Researcher: How does a small helical protein cover a patch of exposed hydrophobic side chains while accommodating the charges around it? That is the problem at this site on the PTS system mannose-specific EIIBCA component from Bacillota.

Target sequence: MNISSIMSKNIIFLGLSASSREEAVRTMADGMVQYGYVSDKEKYLAAVRERENEGTTGIGFGVAIPHGKSDGVKSPCLAYARLAAPVDWNSFDGKPVTSVFLIGVPEKNAGNDHLKILIAISKRLMHEDFRQKLAQAATPEEILEVIKSIDE

Starting minibinder, 67 residues: QEDIVMFVKYILRLFIGDYKRDDLFPYLRELFKELKEEVEEDYDPEIVEEIEEVMREEFEKYLKELQ

Modeller: Every structure and binding effect here is predicted, not measured. The binder's first helix lies across target I59, F61 and L115, and its second follows target I119, K123 and M126. Mutations are always in the binder, and the residues they contact belong to the target.

Researcher: What does L35F do in the second helix?

Modeller: The modelled interface is essentially unchanged. Phenylalanine keeps leucine's contacts with target K123 and M126 and adds S122, while binder L24 and Y27 lose contacts. The ring fits without evident benefit, so the start remains the running best.

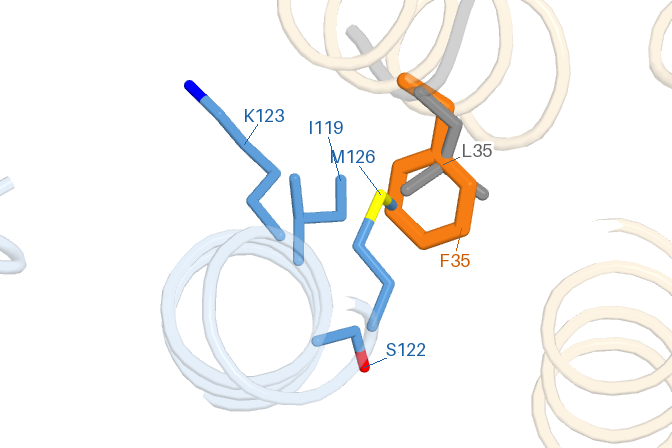
L35F near target S122, K123 and M126, with the old side chain gray, the new one orange and target residues blue. In every panel, a dashed line is a polar contact in that particular model; a bond that most other predictions lack is treated as absent in the text.

Researcher: And D18Y in the first helix, with D23R in the following loop?

Modeller: The modelled interface deteriorates. Tyrosine reaches target H114 but gives up aspartate's salt bridge to R51 and hydrogen bond to H67. Arginine finds no stable partner, where D23 grazed N112. The lost polar bonds may matter, though the mutations are not separated.

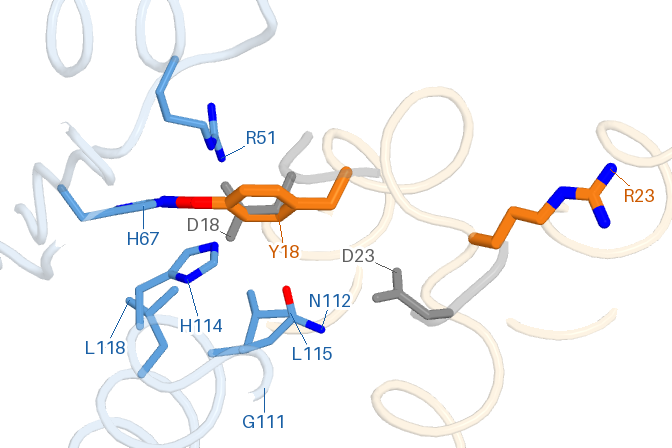
D18Y and D23R with target R51, H67, N112 and H114.

Researcher: What about F7Y, early in the first helix?

Modeller: The modelled interface holds level. The ring stays against target F61, L125 and M126 but leaves I59, while the hydroxyl hydrogen-bonds to the backbone of S122 and M126. That looks like an even trade.

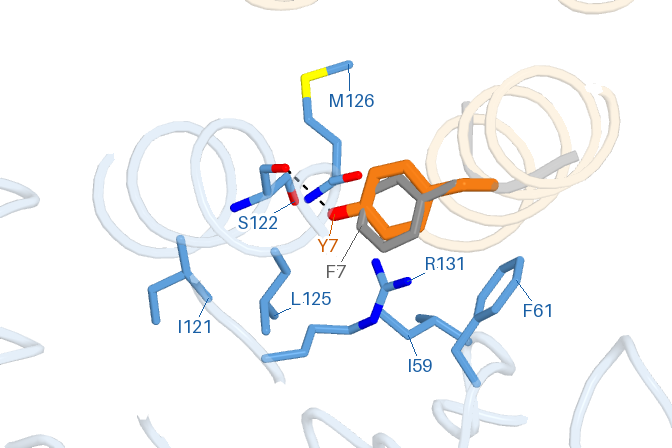
F7Y among target I59, F61, S122, L125 and M126.

Researcher: Suppose the candidate carries F15I and E38D, one in each helix?

Modeller: Together they make the modelled interface deteriorate. Isoleucine retains target L115 and I119 but loses L118. Aspartate only skims K123, M126 and H127, losing glutamate's hydrogen bond to H127. Both replacements are shorter, so either may lack reach.

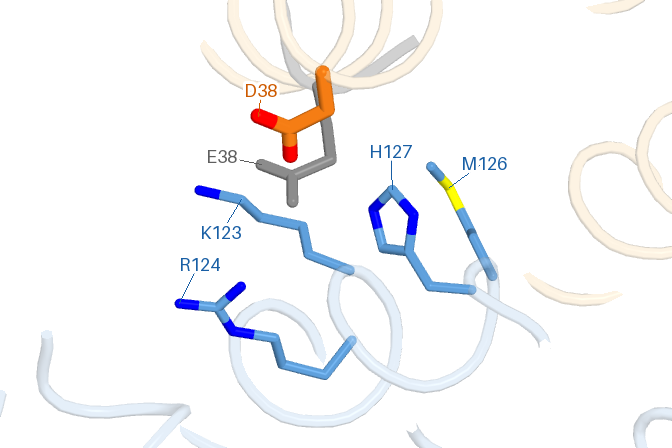
E38D beside target K123, M126 and H127.

Researcher: How does F7H fare?

Modeller: There is little change in the modelled interface. Of phenylalanine's hydrophobic contacts, histidine keeps only target F61, but it hydrogen-bonds to the M126 backbone. Binder R21 also gains a salt bridge to E54, which may help compensate.

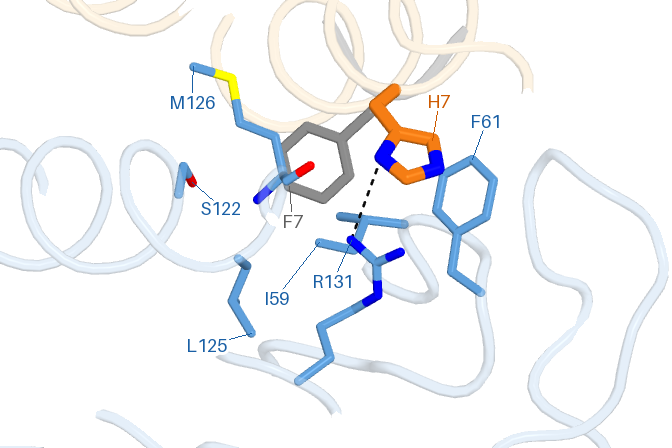
F7H near target F61, L125 and M126.

Researcher: And D42Y, at the end of the second helix?

Modeller: The modelled interface stays about the same. Tyrosine rests against target H127, which aspartate only brushed, but binder L24, Y27 and L35 shed contacts. Extra bulk at this edge brings no apparent gain.

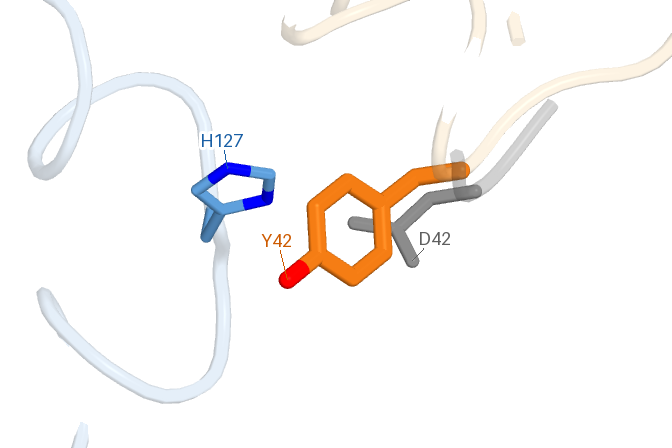
D42Y beside target H127.

Researcher: What happens with I4L and Y10R, both in the first helix?

Modeller: The modelled interface deteriorates, and the binder's placement becomes too uncertain to describe new contacts. Previously I4 met target M126, and Y10 covered I59, F61, F92 and D93. A positive charge may suit that largely hydrophobic patch poorly, but I4L could also be responsible.

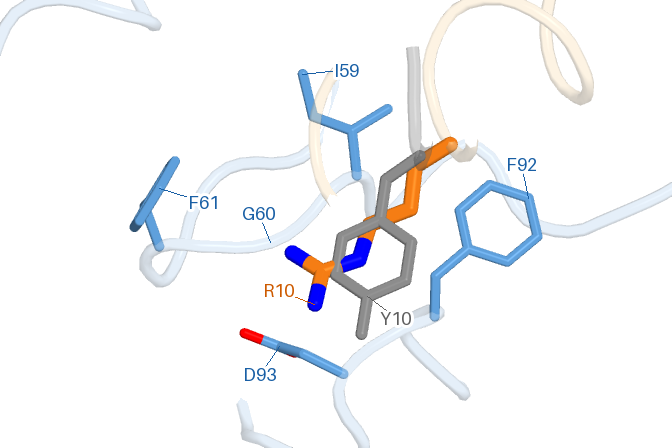
Y10R with target I59, F61, F92 and D93.

Researcher: What about G17T, further along that helix?

Modeller: The modelled interface improves greatly, making this the running best. Glycine hardly reached target R51 and E54, whereas threonine sits against both. Binder F7, L14 and F15 gain contacts with G60, L118 and S122 respectively, although others go, including binder K20's salt bridge to E54. A small polar side chain plausibly fills a gap and reseats the helix.

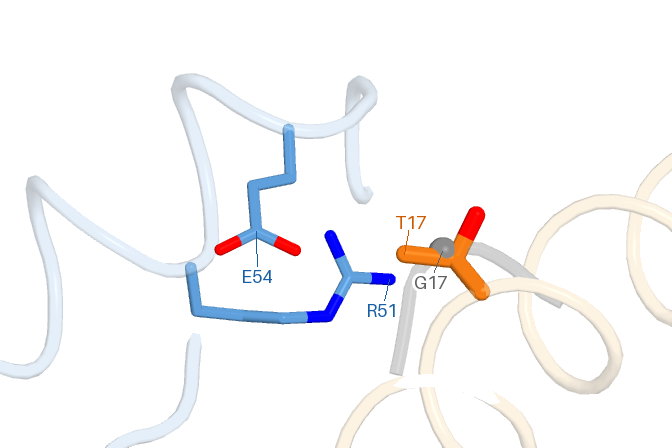
G17T beside target R51 and E54.

Researcher: On that background, what do F15Y and D18N do?

Modeller: The modelled interface deteriorates sharply. Tyrosine hydrogen-bonds to the target's I119 backbone but loses S122. Asparagine hydrogen-bonds to R51 and H67, yet forfeits the salt bridge and the L115 contact. Removing the charge or placing a hydroxyl among hydrophobic residues could each be costly.

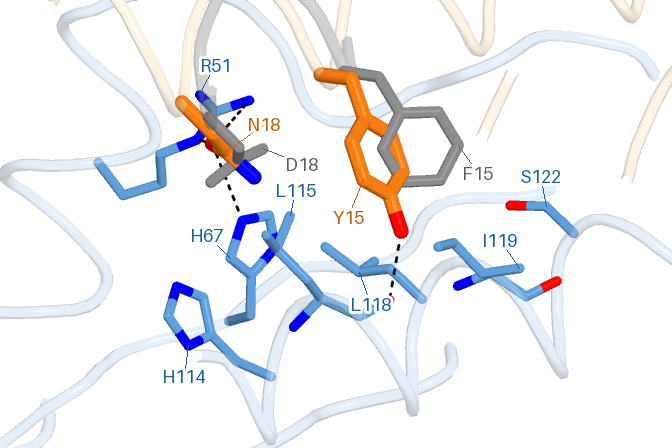
D18N and F15Y with target R51, H67, I119 and S122.

Researcher: And E34I, midway along the second helix?

Modeller: A large deterioration follows in the modelled interface. Isoleucine touches target I119 and K123 but cannot replace glutamate's salt bridge to K123. Binder D22 also loses its hydrogen bond to H114. Charge pairing seems more valuable here than added hydrophobic contact.

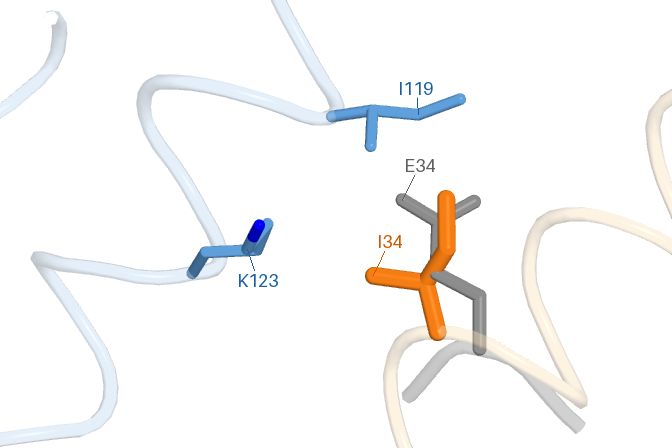
E34I beside target I119 and K123.

Researcher: What if L35F returns alongside L14M in the first helix?

Modeller: The modelled interface improves, and both join the running best. Methionine keeps target T57 and I59 and loses L118, while its backbone hydrogen-bonds to R51. Phenylalanine adds K123 to leucine's M126 contact. Methionine's flexibility may help, but L35F was neutral only on an earlier background, so the credit remains unassigned.

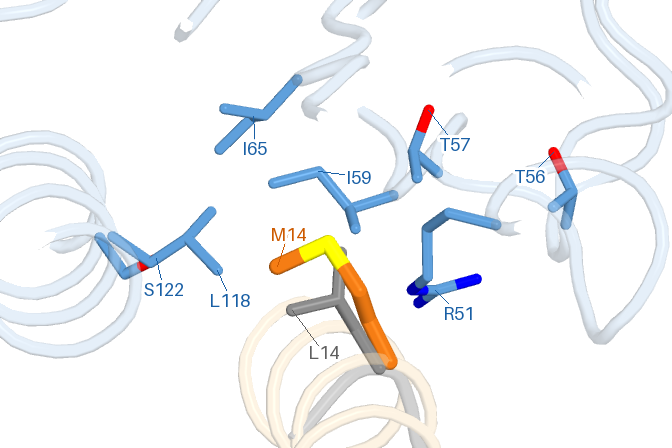
L14M near target R51, T57, I59 and L118.

Researcher: How does Y10N do?

Modeller: It leaves the modelled interface much as it was. Asparagine keeps target I59 and F92 and loses D93, suggesting that a ring is dispensable here. The running best keeps tyrosine.

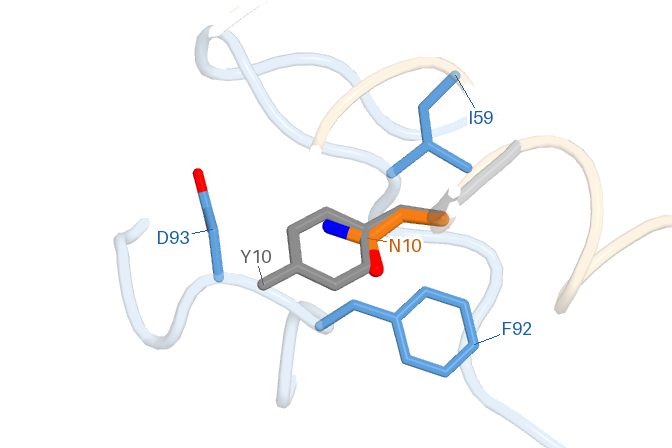
Y10N with target I59, F92 and D93.

Researcher: And Y19N with L31Q, one in each helix?

Modeller: With these, the modelled interface deteriorates substantially. Asparagine largely withdraws from target L115, which tyrosine covered. Glutamine still meets I119, but with a polar side chain in place of leucine. Both changes plausibly weaken the hydrophobic cover over this target helix.

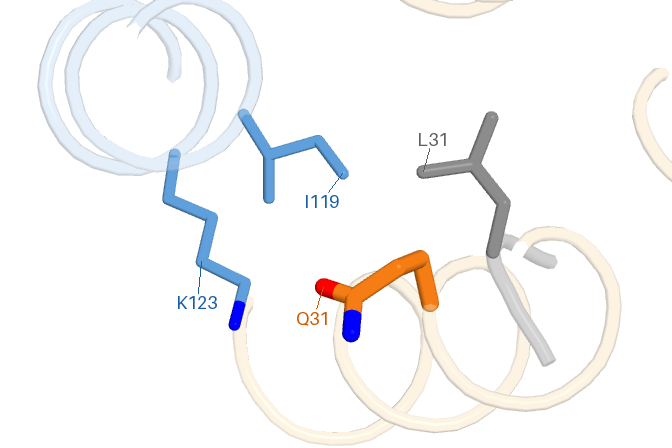
L31Q near target I119 and K123.

Researcher: What about Y10N combined with F32M in the second helix?

Modeller: This candidate improves the modelled interface and becomes the running best. Asparagine again keeps target I59 and F92 while losing D93. Since Y10N alone was neutral on the same background, F32M appears to make the difference, at least in this pairing. Neither residue at binder position 32 consistently touches the target, so the contacts do not explain it.

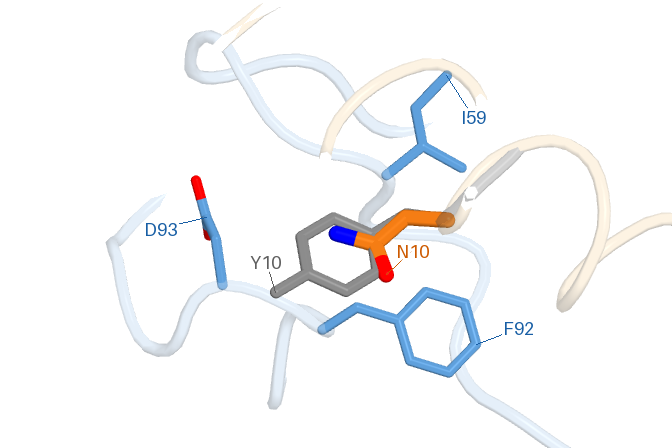
Y10N beside target I59, F92 and D93.

Researcher: What comes of I11V and V39A, again one per helix?

Modeller: The modelled interface deteriorates. Valine at 11 keeps target I59 and S122 but loses M126, and alanine at 39 scarcely reaches M126 either. Shortening both probably leaves that methionine less well enclosed.

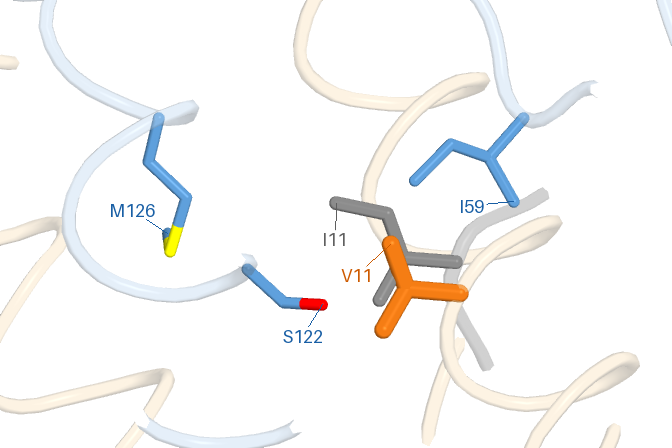
I11V near target I59, S122 and M126.

Researcher: And F7D with N10F?

Modeller: Overall, the modelled interface hardly shifts. Aspartate keeps target F61 and trades I59, G60 and L125 for a salt bridge to R131. Phenylalanine at 10 keeps F92 and exchanges I59 for D93. Gains and losses may cancel, and neither mutation is retained.

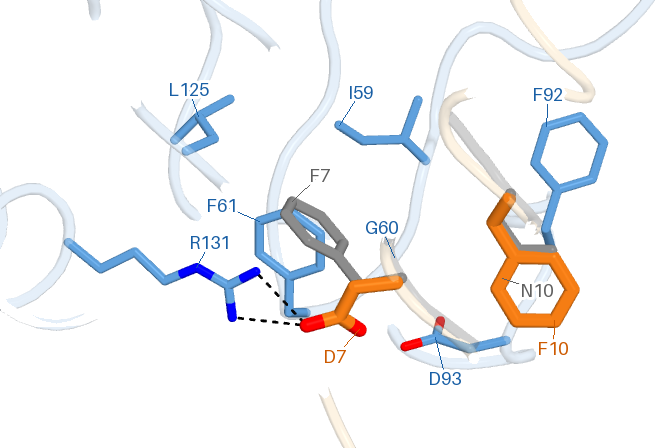
F7D and N10F with target I59, F61, F92, D93 and R131.

Researcher: Which design is best overall?

Modeller: The one carrying Y10N, L14M, G17T, F32M and L35F. Its modelled interface is greatly improved over the start and is predicted with confidence.

Final sequence: QEDIVMFVKNILRMFITDYKRDDLFPYLRELMKEFKEEVEEDYDPEIVEEIEEVMREEFEKYLKELQ

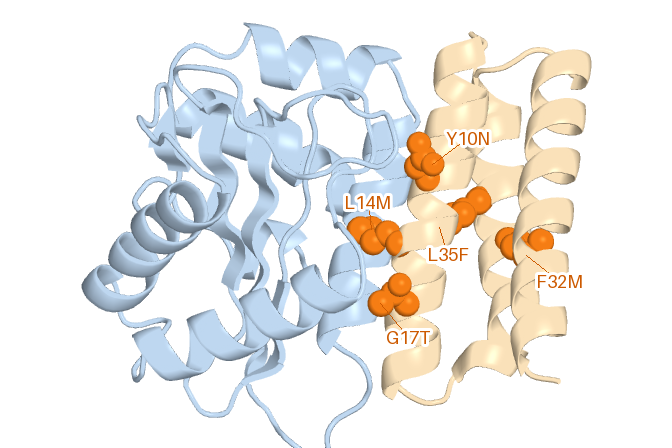
The final complex, with the target pale blue, the binder pale orange and side chains that differ from the start as orange spheres.

Researcher: What does this target want from a binder?

Modeller: The predictions favor a hydrophobic core edged with matched polar groups. Binder I11, M14, F15, Y19, L31, F35 and V39 cover target I59, L115, L118, I119 and M126. The clearest single-mutation lessons are threonine rather than glycine at binder 17, against target R51 and E54, and glutamate at 34, paired with K123.

Paired mutations suggest keeping binder D18 for target R51 and H67, and the longer acid E38 for K123 and H127, with methionine favored at 32. Binder positions 7, 10 and 42 are more tolerant, although arginine at 10 is suspect. The predictions argue against shrinking the core side chains, making them polar, or removing the acids that face target R51 and K123.